Scientist: The target is a C1q domain-containing protein from Pinctada imbricata, possibly just one domain of it.

Target sequence: MTRNLKAPSPIYFSATLSSTFITTKSSDILVYNNVITNKGNGYNPSNGTFVCPRDGTYLIAYSVLNKRQNTLHAYLRINGSDKIKAVARGDHTFTSAERVSIHELRKGDQVNVIVSEQGSQVFGYSFSNFAATYIPG

Starting nanobody, numbered sequentially along the chain: EVQLQESGGGLVQAGGSLRLSCAASGSLSNILFRGWYRQAPGKQREVVAVILRNGIPLYVDSVKGRFTISRDNAKNTVYLQMNSLKPEDTAVYYCNVFDFPTMRLGEWGKGTLVTVSS

Colleague: Every structure and outcome we discuss is computed, and none is a measured result.

Scientist: Is the binder substitution Ile56→Glu harmful or helpful?

Colleague: Harmful, the predictions suggest. Ile56, in CDR2, has no steady contact with the target, yet with glutamate there the complex cannot be modelled with confidence. No lost contact explains this, though a negative charge may be unwelcome so near the interface.

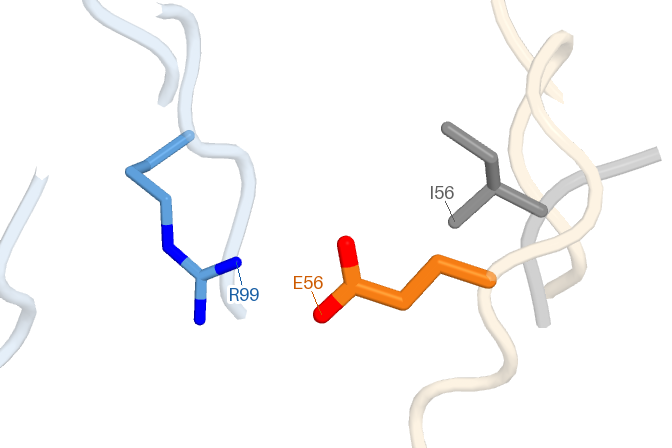
Ile56→Glu near target Arg99, with the old side chain gray, the new one orange and the target's residues blue. Only one of the repeated predictions is pictured each time, with dashes for its possible hydrogen bonds; the text goes by what most predictions agree on, which may be fewer bonds.

Scientist: Would you expect Leu58→Trp to loosen this binder's hold on the target?

Colleague: Yes, the predicted hold loosens. Leu58, also in CDR2, rests against target Leu59, Val100, Ser101 and Ile102, a mostly hydrophobic stretch of strand surface. The tryptophan variant has no reliable placement. Its double ring is hydrophobic too, but probably the wrong size and shape for that spot.

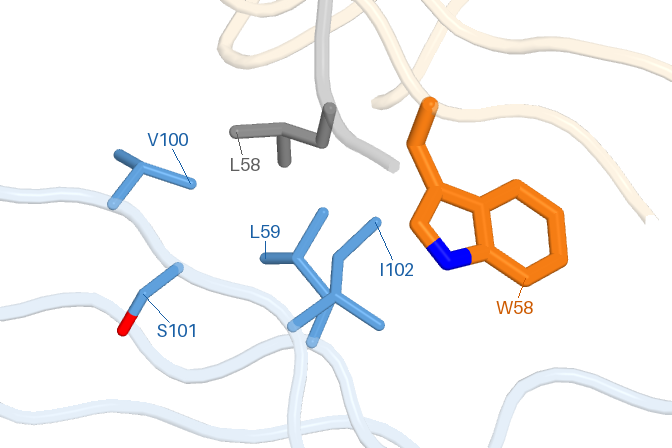
Leu58→Trp with target Leu59, Val100, Ser101 and Ile102.

Scientist: I need a binder at least as good as the working design, the best so far. Does Leu58→Arg clear that bar?

Colleague: No, it is predicted to fall short. Leucine's packing on that same patch gives way to an uncertain binding mode. Arginine would bring a long, charged side chain onto a largely nonpolar surface, so I infer that leucine suits it in both shape and chemistry.

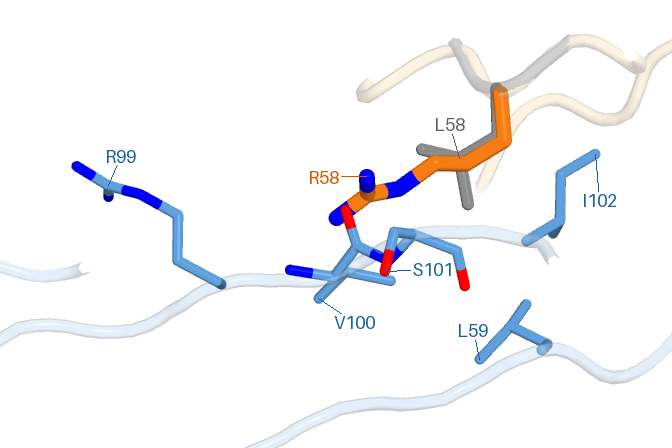
Leu58→Arg laid onto the earlier design's pose, with target Leu59, Arg99, Val100, Ser101 and Ile102.

Scientist: In CDR3, does Leu105→Trp hurt or help?

Colleague: It appears to hurt in the modelling. Binder Leu105 lies against Pro136, in the target's C-terminal tail, while the tryptophan variant finds no convincing position. Aromatic rings often stack well on proline, but there may be too little room for one this large.

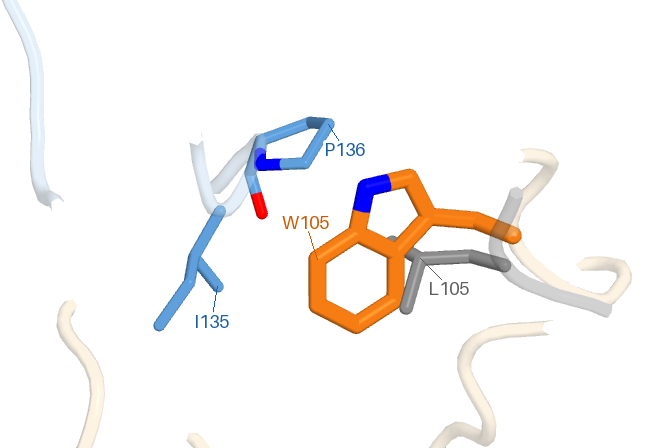
Leu105→Trp with target Ile135 and Pro136.

Scientist: Should Arg104→Met weaken the binder's grip?

Colleague: Yes, a weaker grip is predicted. Binder Arg104, in CDR3, packs against Pro10 in a target loop, and with methionine the arrangement of the two proteins becomes unclear. Methionine can mimic arginine's long nonpolar stem, so the missing charged, hydrogen-bonding tip may be what matters.

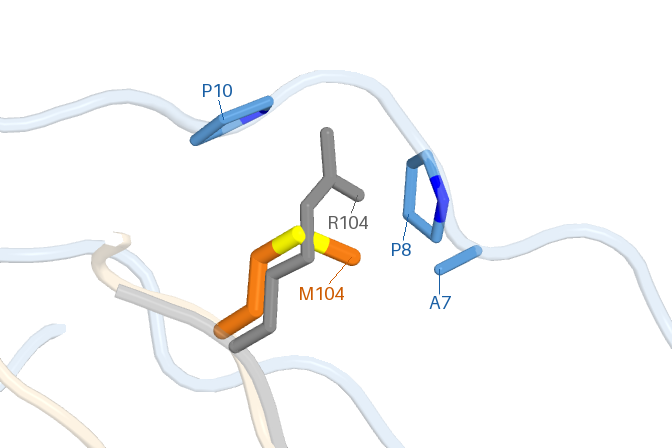
Arg104→Met with target Ala7, Pro8 and Pro10.

Scientist: Does Phe98→Leu at least match the working design?

Colleague: No, it is computed to be worse, so the starting sequence remains our working design. Phe98, in CDR3, only grazes target Thr133, Tyr134 and Pro136, and the leucine variant cannot be placed reliably. Such light contact hardly accounts for the result. The ring may also help shape the binder's own loop.

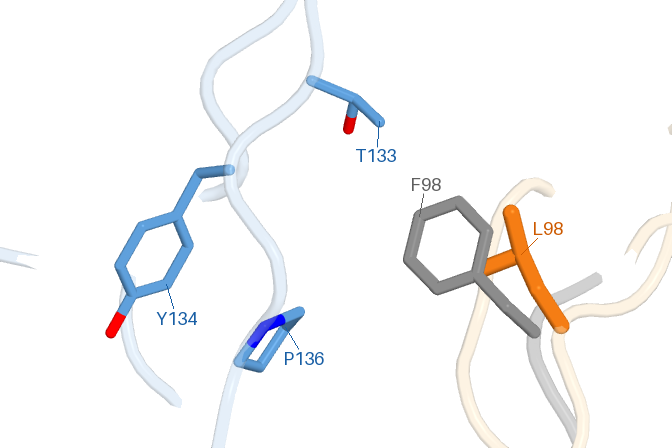
Phe98→Leu laid onto the earlier design's pose, with target Thr133, Tyr134 and Pro136.

Scientist: Is Glu107→Gln harmful or helpful?

Colleague: Helpful, according to the predictions, and it joins the working design. Neither residue at this CDR3 position touches the target steadily, but the binder's neighboring Trp108 now packs on target Gly137. Glutamine keeps glutamate's size while dropping its charge, which might let this end of the loop settle closer. Any benefit seems to be indirect.

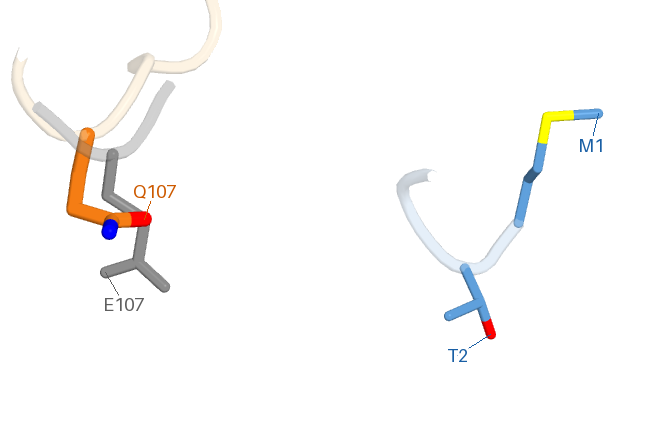
Glu107→Gln with target Met1 and Thr2.

Scientist: Would you expect Met103→Arg to loosen the hold?

Colleague: No, it is predicted to tighten it, and we carry it forward alongside Gln107. In CDR3, Met103 lies on target Tyr12 and Thr133, whereas arginine lies on Tyr12 and Pro10. Arginine can pack against rings while leaving its charge exposed to water, which may suit this spot. The gain comes even though binder Tyr37 loses its contact with target Ile135, and binder Trp108 its contact with Gly137.

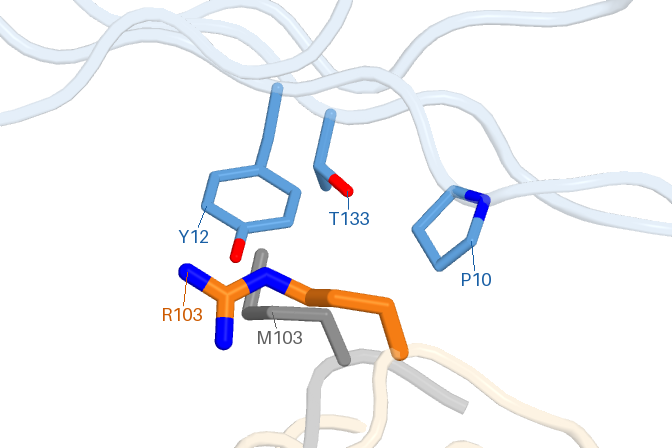
Met103→Arg with target Pro10, Tyr12 and Thr133.

Scientist: On this updated working design, does Ile56→Glu clear the bar?

Colleague: No, it is predicted to fall far short. Binder Ile56 now packs on target Val100, which glutamate merely brushes. Binder Phe98 picks up a contact with target Thr133, without rescuing the variant. Glutamate fares poorly on both backgrounds, consistent with a charge being ill suited to the edge of this hydrophobic patch.

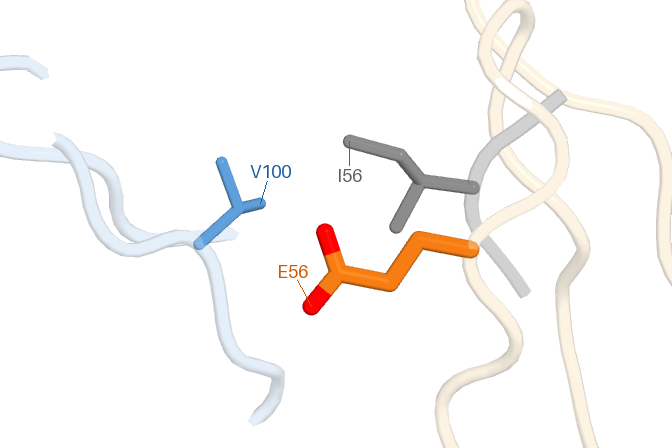
Ile56→Glu with target Val100.

Scientist: Is Leu58→Ser a loss or a gain?

Colleague: A large loss, going by the predictions. Binder Leu58 covers target Val100, Ser101 and Ile102 in the working design, but with serine no dependable complex emerges. A small polar side chain would probably leave that surface uncovered. Together with tryptophan and arginine, this points to a need for a medium-sized hydrophobic residue.

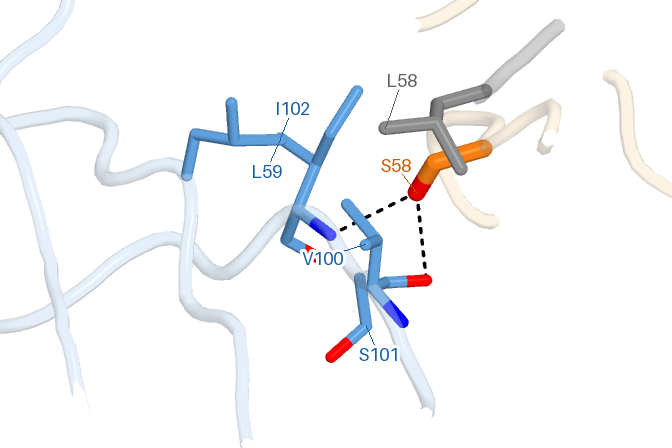
Leu58→Ser with target Leu59, Val100, Ser101 and Ile102.

Scientist: Would Leu28→Thr loosen the binder's hold?

Colleague: No, the predicted hold is about the same, and the working design keeps its leucine. Position 28 is in CDR1, and neither side chain there makes lasting contact with the target. That distance probably explains why a smaller, more polar residue is tolerated.

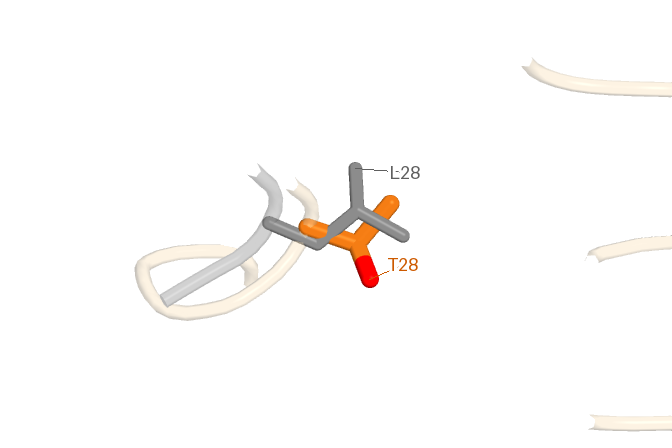
Leu28→Thr, with no target residue close enough to be drawn.

Scientist: I still need something at least as good as the working design. Does Leu105→Pro qualify?

Colleague: Yes, it is predicted to surpass it, so Pro105 joins Arg103 and Gln107. Like leucine, it packs on target Pro136, and the differences lie elsewhere. Binder Tyr37 regains target Ile135, and binder Trp108 regains Gly137. Binder Arg104 takes over target Pro10 from Arg103, while Phe98 loses touch with Pro136. Proline restricts the backbone and may hold CDR3 in a favorable shape. Its compactness also fits the idea that tryptophan is too bulky here.

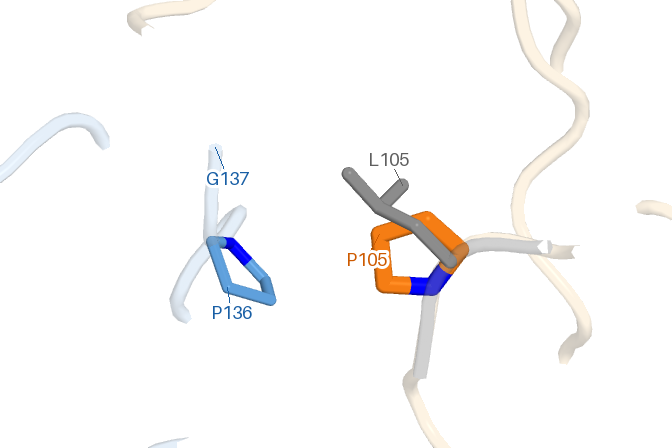
Leu105→Pro with target Pro136 and Gly137.

Scientist: With that proline in place, is Leu58→Ser harmful or helpful?

Colleague: Very harmful, the modelling indicates. Leucine still sits on target Val100, Ser101 and Ile102, and the serine variant again lacks a trustworthy placement. The change in CDR3 apparently cannot make up for losing this hydrophobic packing in CDR2.

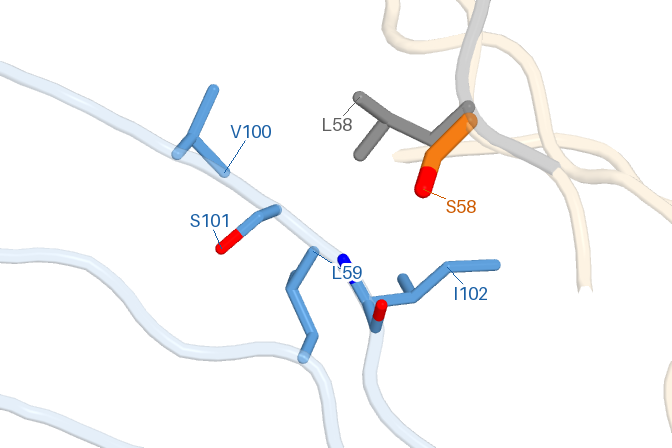
Leu58→Ser laid onto the earlier design's pose, with target Leu59, Val100, Ser101 and Ile102.

Scientist: Would you expect Leu52→Phe to weaken the grip?

Colleague: Yes, the predicted grip is far weaker. Binder Leu52, in CDR2, nestles against target Leu59 and Val100, and with phenylalanine it is unclear how the binder would sit. Both residues are hydrophobic, so shape is the likelier problem: a larger, flat ring may not fit where a branched side chain does.

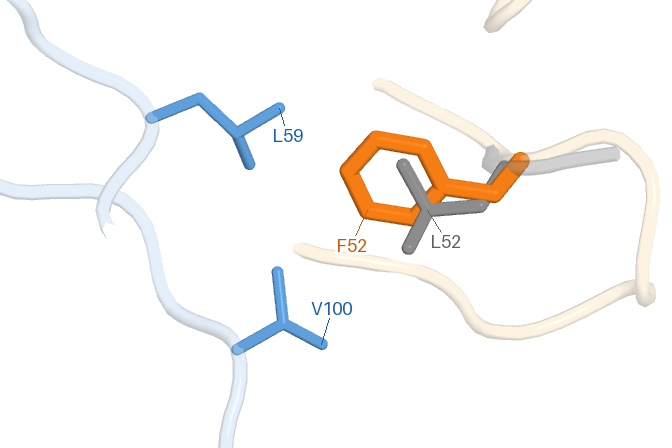
Leu52→Phe laid onto the earlier design's pose, with target Leu59 and Val100.

Scientist: Does Phe33→Met measure up to the working design?

Colleague: No, it is computed to be far worse. Binder Phe33, in CDR1, spans target Leu59 and Ile135, while methionine reaches only Ile135. Binder Arg104 also loses target Pro10. New contacts, binder Val50 on target Ile102 and binder Phe98 on Pro136, do not compensate. The broad, rigid ring seems to bridge the target's strand surface and its tail in a way that a flexible chain cannot.

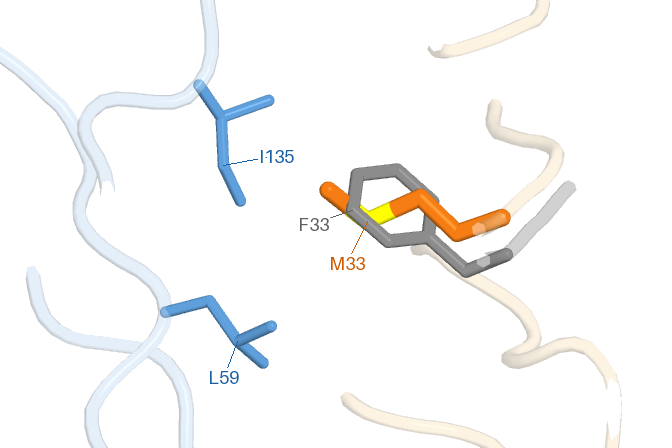
Phe33→Met with target Leu59 and Ile135.

Scientist: Does Phe98→Trp hurt or help?

Colleague: It is predicted to hurt badly. Binder Phe98 packs on target Thr133 in the working design, and the tryptophan variant yields no credible pose. Since the smaller leucine also does worse, on the starting sequence, this position may need something close to phenylalanine's own size and shape.

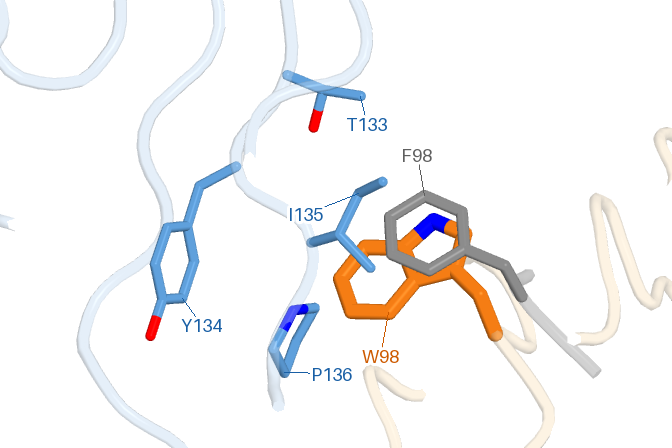
Phe98→Trp with target Thr133, Tyr134, Ile135 and Pro136.

Scientist: Which design comes out best overall?

Colleague: The one carrying Met103→Arg/Leu105→Pro/Glu107→Gln, all in CDR3. It is predicted to be far better than the start, with a confidently modelled interface.

Its sequence: EVQLQESGGGLVQAGGSLRLSCAASGSLSNILFRGWYRQAPGKQREVVAVILRNGIPLYVDSVKGRFTISRDNAKNTVYLQMNSLKPEDTAVYYCNVFDFPTRRPGQWGKGTLVTVSS

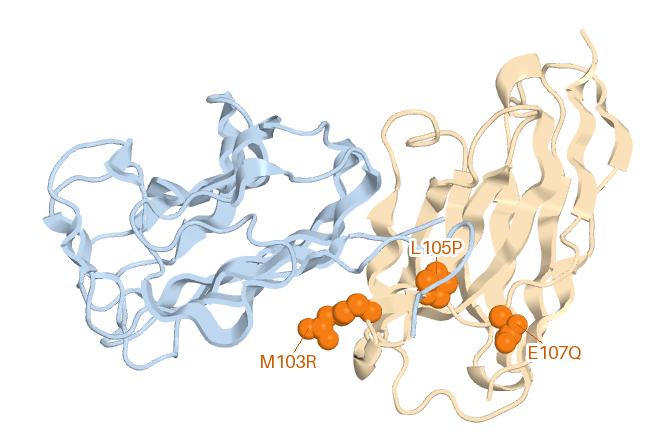
The whole final complex, with the target pale blue, the binder pale orange and the side chains that differ from the start as orange spheres.

Scientist: So what does this target want from a binder?

Colleague: The predictions favor closely fitted hydrophobic cover for target Leu59, Val100, Ile102 and Ile135. On the binder, that means an aromatic ring at 33, leucines at 52 and 58, and isoleucine at 56. The framework takes part too, although no step varies it: Tyr37, Arg45, Val47 and Trp108 pack around the target's tail. Binder Glu46 lies near the like-charged target Glu104, a possible repulsion that remains untested.

In CDR3, the predictions favor Phe98 against target Thr133, Arg103 against Tyr12, and a compact Pro105 against Pro136, with neutral glutamine at 107. They also favor keeping binder Arg104, which in the final model packs on target Pro10 and hydrogen-bonds to the backbone of Pro8.

They argue against glutamate at binder position 56, charged or small polar residues at 58, and bulkier rings at 52, 58, 98 or 105. Nor is hydrophobicity enough where the fit changes, as with methionine at 33 or leucine at 98.